The target is a DRTGG domain-containing protein from a Spirochaetaceae bacterium.

Target sequence (residues carry no prefix): MTVEEIVKIVNGSIVTSTDISHNHAVSYGFASDLMSDVLTVTADQVLLITGLSNAQTVRTAMMSDIHVVLFGRNKKVTAEMRSLAEQNEIVLLSTAYSVFRAAGELYRAGLKPIF

Starting antibody Fv (heavy chain H: and light chain L:, each numbered sequentially): VH: DVQLQESGPSLVKPSQTLSLTCSVTGDSVSKHLWSWIRKFPGNRLEYMGYVSRSGVQGYNPSLKSRISITRDTSKNQYYLDLNSVTTEDTATYYCANLVRGYWGQGTLVTVSA VL: DIVLTQSPATLSVTPGNSVSLSCRASQSIFDLLHWYQQKSHESPRLLIKAASIQASGIPSRFSGSGSGTDFTLSINSVETEDFGMYFCQQLFQLPLTFGGGTKLEIK

In silico complex, binder last:
Amino acid sequence: MTVEEIVKIVNGSIVTSTDISHNHAVSYGFASDLMSDVLTVTADQVLLITGLSNAQTVRTAMMSDIHVVLFGRNKKVTAEMRSLAEQNEIVLLSTAYSVFRAAGELYRAGLKPIF
Amino acid sequence: DVQLQESGPSLVKPSQTLSLTCSVTGDSVSKHLWSWIRKFPGNRLEYMGYVSRSGVQGYNPSLKSRISITRDTSKNQYYLDLNSVTTEDTATYYCANLVRGYWGQGTLVTVSA
Amino acid sequence: DIVLTQSPATLSVTPGNSVSLSCRASQSIFDLLHWYQQKSHESPRLLIKAASIQASGIPSRFSGSGSGTDFTLSINSVETEDFGMYFCQQLFQLPLTFGGGTKLEIK
């Protein structure tokens, strides 16, 4: 599933200027607001779906090698978050959908679960 | 199975550059964030820095002017350069992926005239 | 920097008894804390990730608990192979930092 497909499915937007490549395609989805759960994810090609919009989330994604993060409920993405994400080729996405709706729409569209 | 192995000199003279290599097998250097850690005499561990999945570096501020971490994805290796060493840089140096818990065996580097 | 304070510095125990090791953070790190074991002449071994999750292949006698600033590593029925150093490590912010360690030794 490409970043463009994700954005269409969740009626979202890309909030970083990182080039979108095949390295940003995802096969799995993981929805959590607990960054300790994110640290347990070792699968490749994981989309993180979260309501926790802060620099810590971007740092945790970077450490766990997650390259696409979707923020629910139009949470604000700060300049610090965008800068850190862009420096590390992480794409940040935003949607008005709740985490549950975004996860549900993506799951129905074929995004696979981790657990 | 993922294996990390440090290589480089065991003795470095003061004011010189300490250069170490981490060779990774069973996983790709290009896919993950990789770190360097050192353990001083007396069992104190210090995080030195990382090279990210995208090739961006982040360094401990205590080392920022002296440290360089680079990688070569074609050789599946990443590197530590520590400039202007003193005897206080004597330590066992580890390469690691801290999130996944992979550590090299460590290499003792002694800085001595 | 986030300071991790481990106590006690040394813990003497008779094999078969249970122990608890403490790690305290200078600010909340939520549960973003790992525990490591390091035996003499070995590399660190990940025991517990994210405060409470056993790493793969780790014996069930090792468990972790806590969140925020106060964390505990528990070892039920210590075995002779468990003697060595134990470190906590935070993954909340850069630079990542380690505790000063607890030495577990035979009584």

Every structure and effect described here is a computational prediction, not a measurement.

The first mutant swaps H:histidine 32 to arginine and L:leucine 32 to methionine. H:His32 hydrogen-bonds to the target's Asp65, while L:Leu32 rests against Met35, Ser36 and Leu39. Once these swaps are made, the binder is predicted to bind more tightly, and the mutant becomes the running best. H:Arg32 stays against Asp65 and takes over a salt bridge to Asp44 from H:Lys31, while L:Met32 keeps the leucine's partners. A positive charge near both aspartates may help, as may the flexibility of methionine.

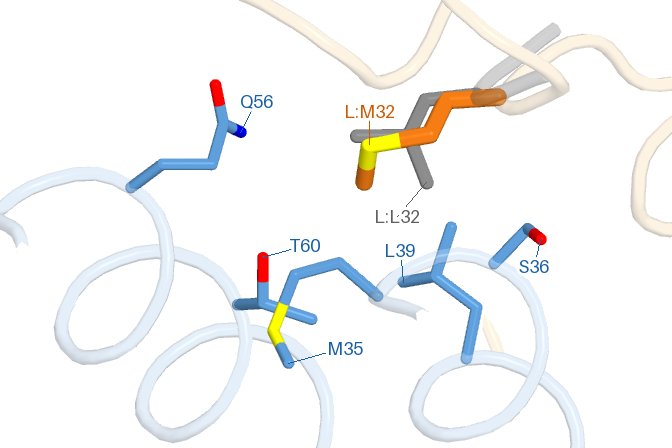
L:Leucine 32 to methionine, with the old side chain gray, the new one orange, and target residues including Met35, Ser36 and Leu39 blue. The close-ups each come from a single predicted structure, whose polar contacts are dashed; the text counts only contacts that most of the models share.

The next mutant changes H:serine 54 to alanine and L:glutamine 93 to aspartate. The serine, in CDR-H2, hydrogen-bonds to the Gln87 backbone and touches Asn88 and Glu89; the glutamine, in CDR-L3, has no lasting partner. The predicted effect on binding is favorable, and both swaps are kept. H:Ala54 gives up only the hydrogen bond, and L:Asp93 gains a salt bridge to Arg59, the likelier source of the improvement.

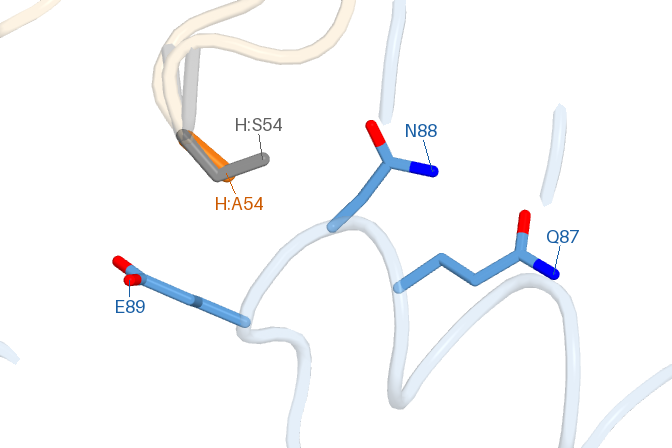
H:Serine 54 to alanine, beside target Gln87, Asn88 and Glu89.

In CDR-H2, H:tyrosine 50 to isoleucine is paired with H:serine 52 to leucine. The tyrosine lies against Met62, and the serine hydrogen-bonds to Asn88. If we introduce these swaps, we can expect looser binding. H:Ile50 falls short of the target, H:Leu52 only grazes Asn88, and neighboring hydrogen bonds to Asp65 and His67 disappear. New contacts elsewhere, including a salt bridge from H:Arg32 to Asp65, apparently do not compensate.

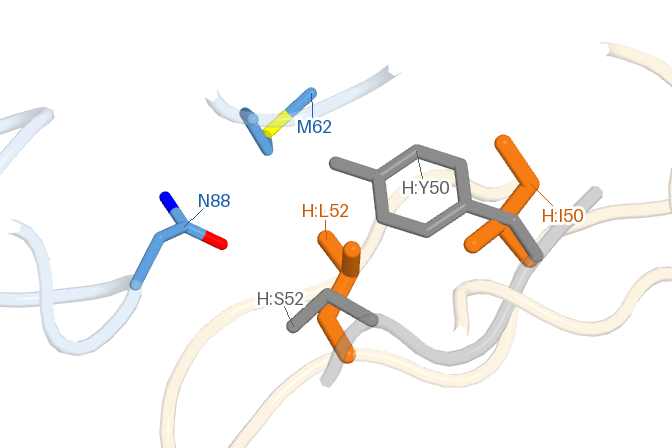
H:Tyrosine 50 to isoleucine and H:serine 52 to leucine, with target Met62 and Asn88.

Another mutant combines H:tyrosine 50 to lysine with H:asparagine 97 to tyrosine, replacing the ring on Met62 and a CDR-H3 residue that brushes Asp65. In the modelled complex, it binds less favorably than the running best. H:Tyr97 hydrogen-bonds to Asp65, but H:Lys50 finds no stable partner and the antibody docks differently. Either the lost ring or the added bulk at H:97 could be responsible.

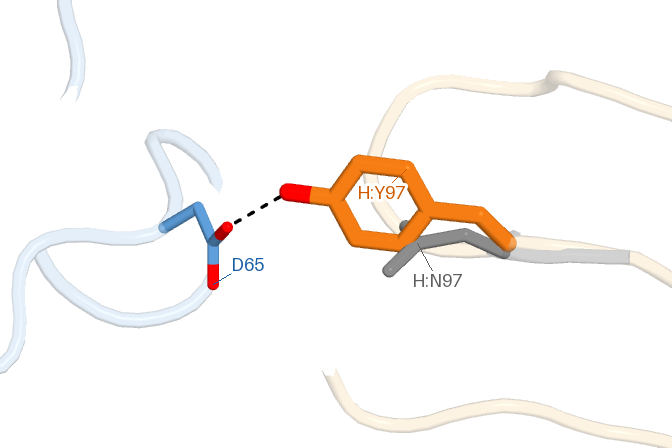
H:Asparagine 97 to tyrosine near target Asp65, with the old binder laid onto the new pose.

On the light chain, L:aspartate 31 to asparagine accompanies L:phenylalanine 92 to tyrosine. The aspartate skims Leu34 and Ser36, while the phenylalanine leans on Gln56 and makes a backbone hydrogen bond there. The computed verdict is that the pair is inconsequential, so the running best stands. L:Asn31 still skims Ser36, and L:Tyr92 stays on Gln56 with its backbone bond now going to Arg59. Both swaps seem conservative enough to preserve the fit.

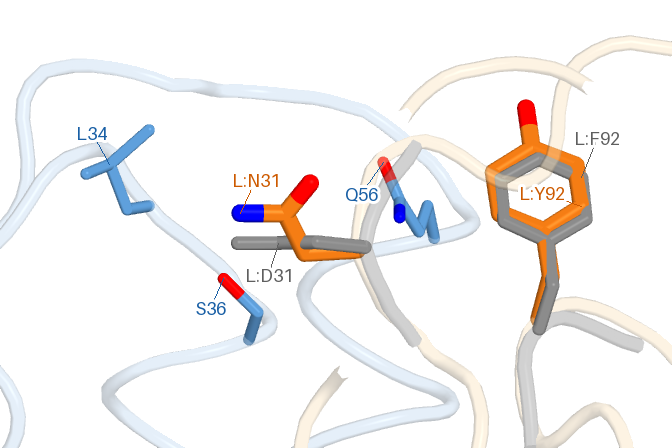
L:Aspartate 31 to asparagine and L:phenylalanine 92 to tyrosine, with target Leu34, Ser36 and Gln56.

Next come H:serine 52 to threonine and H:glutamine 57 to alanine. The serine bonds to Asn88, whereas the glutamine has no regular contact with the target. As a variant of the running best, this mutant is predicted to be an equally effective binder, and it is not kept. H:Thr52 retains the hydrogen bond and adds contact with Met62 and Asn88, while H:Ala57 remains unengaged. The extra methyl group appears to fit without contributing much.

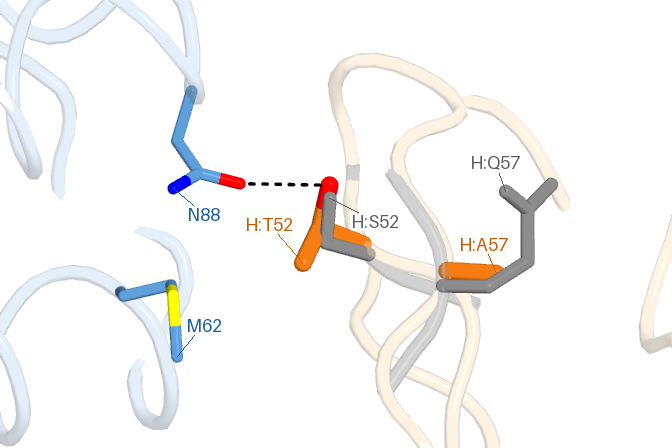
H:Serine 52 to threonine and H:glutamine 57 to alanine, with target Met62 and Asn88.

Within CDR-L3, L:leucine 91 to isoleucine joins L:aspartate 93 to valine. The leucine lightly touches Leu39 and Met63, and the aspartate pairs with Arg59. With both swaps in place, the modelled binder holds the target more loosely. L:Ile91 settles against Leu39, but L:Val93 hardly reaches Arg59. Losing the charge pair probably outweighs any gain in hydrophobic contact.

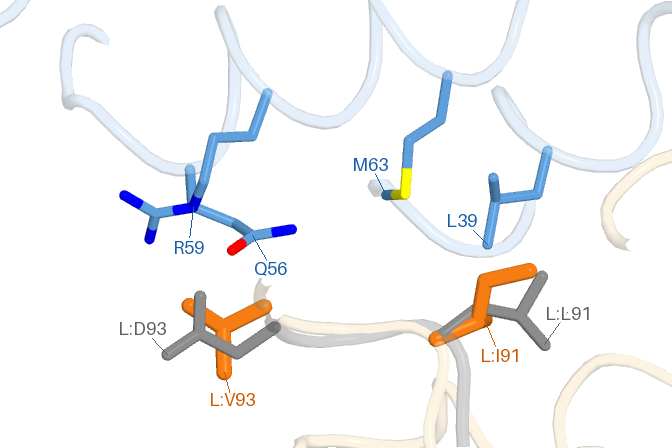
L:Leucine 91 to isoleucine and L:aspartate 93 to valine, with target Leu39, Arg59 and Met63.

The following mutant takes H:leucine 33 to isoleucine and H:tyrosine 50 to serine. Both old side chains touch Met62, and the leucine, in CDR-H1, also meets Met63 and makes a backbone hydrogen bond to Asp65. The computed effect on binding is detrimental. H:Ile33 keeps Met63 and the backbone bond, but neither new residue reaches Met62. Uncovering that hydrophobic side chain is the likely cost.

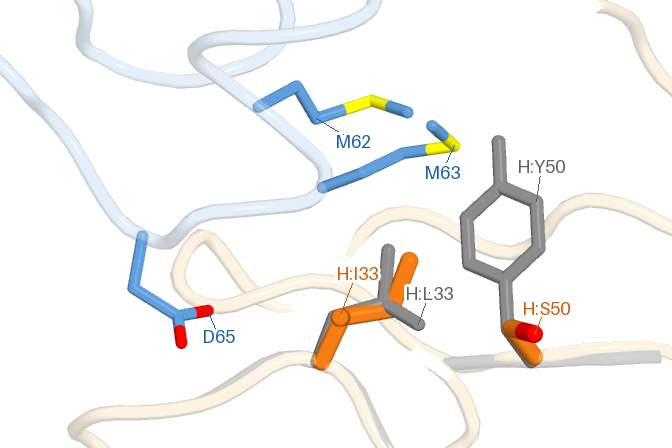
H:Leucine 33 to isoleucine and H:tyrosine 50 to serine, with target Met62, Met63 and Asp65.

H:Leucine 33 to serine is then tried with L:alanine 50 to asparagine. The leucine covers Met62 and Met63, and the alanine, in CDR-L2, sits against Ser36. If we make these swaps, the prediction is much looser binding. H:Ser33 holds on to the backbone bond with Asp65 but leaves both methionines, while L:Asn50 adds a hydrogen bond to the Ser36 backbone. A small polar residue seems a poor match for the methionine patch.

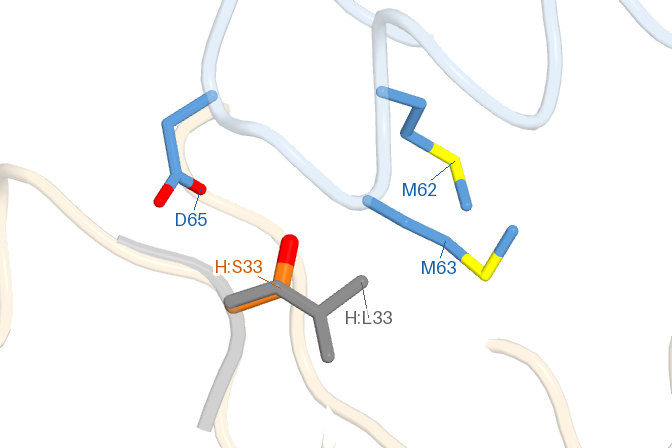
H:Leucine 33 to serine, facing target Met62, Met63 and Asp65.

Swapping H:tyrosine 50 to valine and L:aspartate 93 to lysine alters the partners of Met62 and Arg59 together. In simulations of the complex, this mutant binds far less favorably than the running best. H:Val50 is out of contact, and L:Lys93 merely brushes Met63. Contacts with Met35 and Leu39 also lapse, as does the H:Leu33 bond to Asp65, although H:Arg32 gains a salt bridge there. Reversing the charge beside Arg59 probably compounds the loss of the ring.

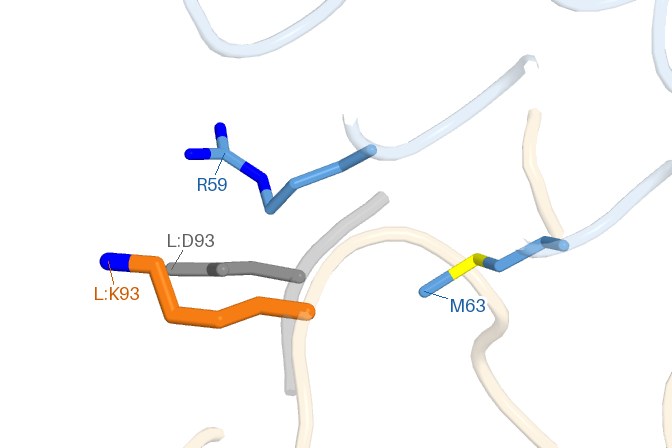
L:Aspartate 93 to lysine, near target Arg59 and Met63.

H:Serine 52 to threonine returns, now with H:arginine 53 to serine. H:Ser52 bonds to Asn88, and H:Arg53 both lies against His67 and hydrogen-bonds to it. The predicted verdict is no real change, and the running best stays. H:Thr52 again keeps its bond and touches Met62, while H:Ser53 still bonds to His67. With those bonds preserved, the arginine's length and charge appear dispensable.

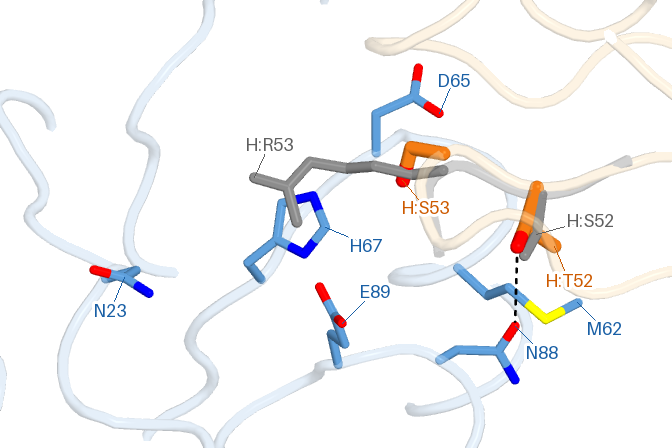
H:Serine 52 to threonine and H:arginine 53 to serine, with target residues including Met62, His67 and Asn88.

A further mutant carries H:leucine 33 to arginine and H:alanine 54 to threonine. The leucine sits on Met62 and Met63, the alanine on Asn88 and Glu89. This variant of the running best is predicted to be a weaker binder. The pose shifts, with H:Arg33 hydrogen-bonding to Asn88 and H:Thr54 to Glu89. Other polar contacts form too, but H:Tyr50 leaves Met62, H:Ser52 leaves Asn88 and H:Val99 leaves Leu39. The new bonds seem a poor exchange for hydrophobic burial.

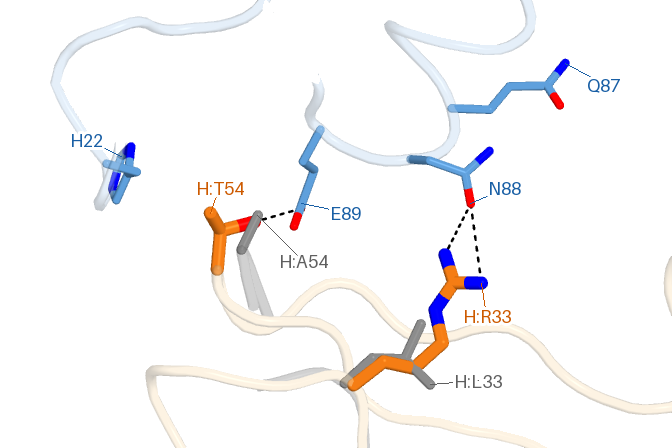
H:Leucine 33 to arginine and H:alanine 54 to threonine near target Asn88 and Glu89, with the old binder laid onto the new pose.

At the same positions, H:leucine 33 to isoleucine and H:alanine 54 to isoleucine again replace the residues on the methionine pair and on Asn88 and Glu89. Once they are swapped in, the binder is expected to bind more loosely. H:Ile33 again misses Met62, and although H:Ile54 keeps the alanine's partners, H:Ser52 loses its bond to Asn88. Shape may matter as well as hydrophobicity at H:33, since isoleucine branches closer to the backbone than leucine does.

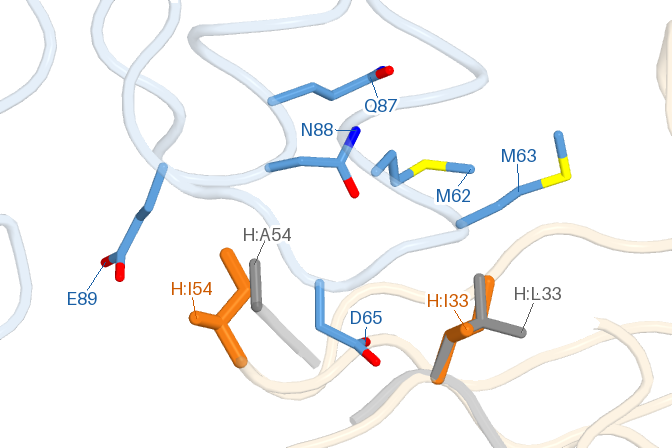
H:Leucine 33 to isoleucine and H:alanine 54 to isoleucine, with target Met62, Met63, Asn88 and Glu89.

The next pair is H:arginine 100 to leucine and L:leucine 94 to arginine. H:Arg100, in CDR-H3, forms a salt bridge with Asp65 and bonds to the Thr42 backbone, while L:Leu94 just reaches Met62. The modelled effect on binding is strongly detrimental. H:Leu100 touches Thr42 but makes neither polar interaction, and L:Arg94 lands close to Arg59. The mutant thus appears to remove an attraction and add a repulsion, though their shares cannot be separated.

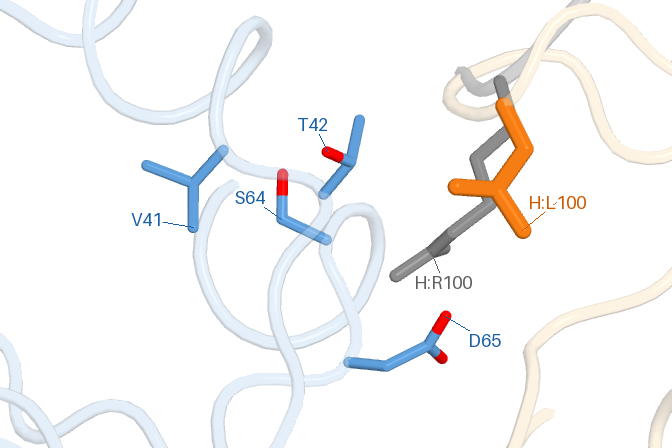
H:Arginine 100 to leucine, among target Val41, Thr42, Ser64 and Asp65.

H:Arginine 32 to lysine comes with L:leucine 96 to tyrosine. The arginine pairs with Asp44 and touches Asp65, and the leucine has only faint contact with Met63. If we introduce both, predicted binding holds steady, and neither is carried forward. H:Lys32 reproduces the arginine's contacts, suggesting that either cation serves. L:Tyr96 meets Met63 and L:Ile53 meets Thr40, perhaps offsetting the loss of the L:Asp93 salt bridge and of the H:Arg53 bond to His67.

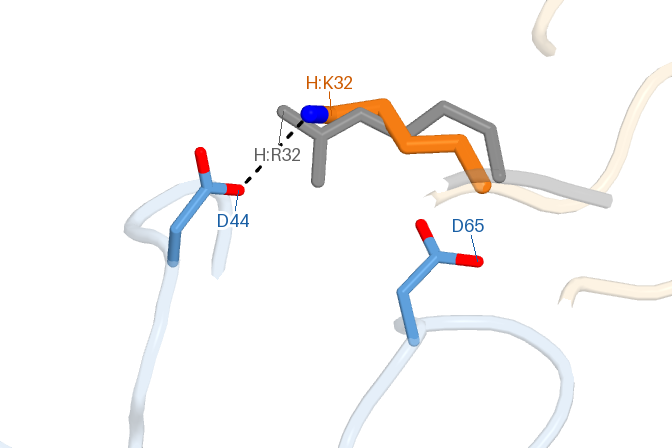
H:Arginine 32 to lysine, beside target Asp44 and Asp65.

Another mutant joins H:alanine 54 to tyrosine with L:leucine 94 to arginine. The alanine contacts Asn88 and Glu89, and the leucine grazes Met62. In the simulated complex, it binds far less favorably than the running best. H:Tyr54 keeps the same partners, while L:Arg94 presses against Arg59. Both mutants containing L:Arg94 fare very poorly, which points to charge repulsion, though a cost from the bulky tyrosine cannot be excluded.

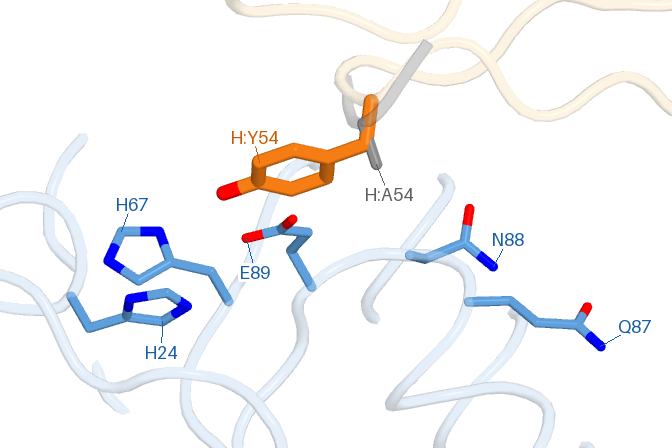
H:Alanine 54 to tyrosine, with target residues including Gln87, Asn88 and Glu89.

H:Leucine 33 to phenylalanine is combined with L:leucine 94 to phenylalanine. H:Leu33 covers Met62 and Met63, whereas L:Leu94 only skims Met62. The computed verdict is beneficial, and this mutant becomes the running best. H:Phe33 keeps both methionines and the backbone bond to Asp65, and L:Phe94 lies against Arg59 and Met63. Nearby, L:Leu96 closes on Met63, L:Asp93 fits against Arg59, and H:Arg32 adds a salt bridge to Asp65. Aromatic rings suit both methionine and arginine, so either swap or both may improve the fit.

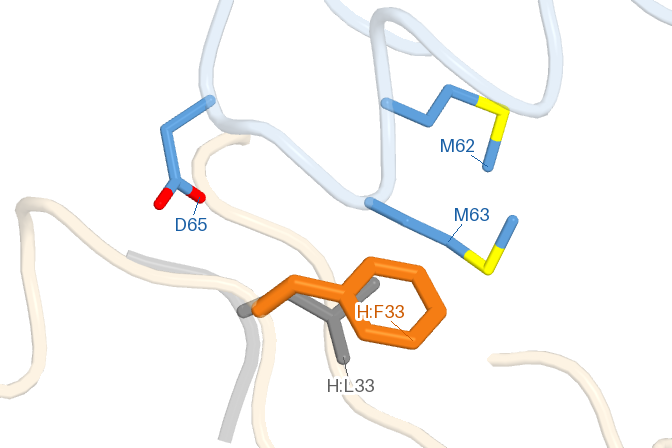
H:Leucine 33 to phenylalanine, facing target Met62, Met63 and Asp65.

That mutant is the best design overall and is predicted to bind far better than the starting antibody, with a confidently modelled interface. It carries H:Arg32, H:Phe33, H:Ala54, L:Met32, L:Asp93 and L:Phe94.

Final sequence: VH: DVQLQESGPSLVKPSQTLSLTCSVTGDSVSKRFWSWIRKFPGNRLEYMGYVSRAGVQGYNPSLKSRISITRDTSKNQYYLDLNSVTTEDTATYYCANLVRGYWGQGTLVTVSA VL: DIVLTQSPATLSVTPGNSVSLSCRASQSIFDMLHWYQQKSHESPRLLIKAASIQASGIPSRFSGSGSGTDFTLSINSVETEDFGMYFCQQLFDFPLTFGGGTKLEIK

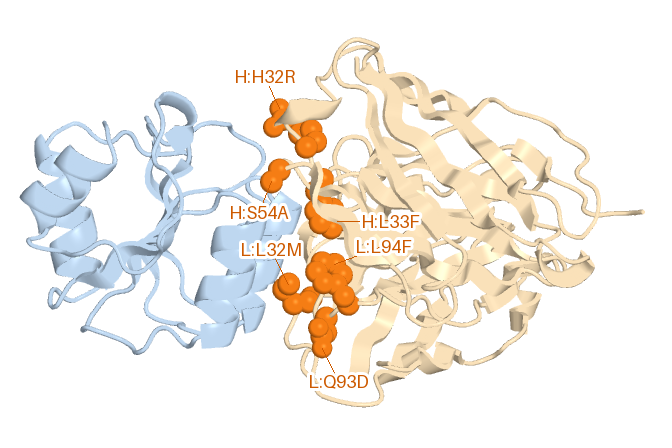
The whole final complex, with the target pale blue, the binder pale orange and the side chains that differ from the start as orange spheres.

The predictions favor a binder that covers the target's helical Met62 and Met63 with large hydrophobic side chains and complements the charges around them. Because every swap comes paired with another, the role of each position is an inference. The best arrangement has aromatic rings at H:33, H:50 and L:94, with H:Val99 and L:Met32 extending the hydrophobic contact to Leu39. Around this center, the predictions favor arginine or lysine at H:32 for Asp44, arginine at H:100 for Asp65, and aspartate at L:93 for Arg59. Near Asn88 they favor small residues: serine or threonine at H:52 and alanine at H:54. Positions H:53, H:57, L:31, L:92 and L:96 tolerate the alternatives tried.

The predictions disfavor removing the H:Tyr50 ring, or putting a polar, charged or beta-branched residue at H:33, even when new hydrogen bonds form elsewhere. They weigh especially against a positive charge at L:93 or L:94, next to the target's Arg59.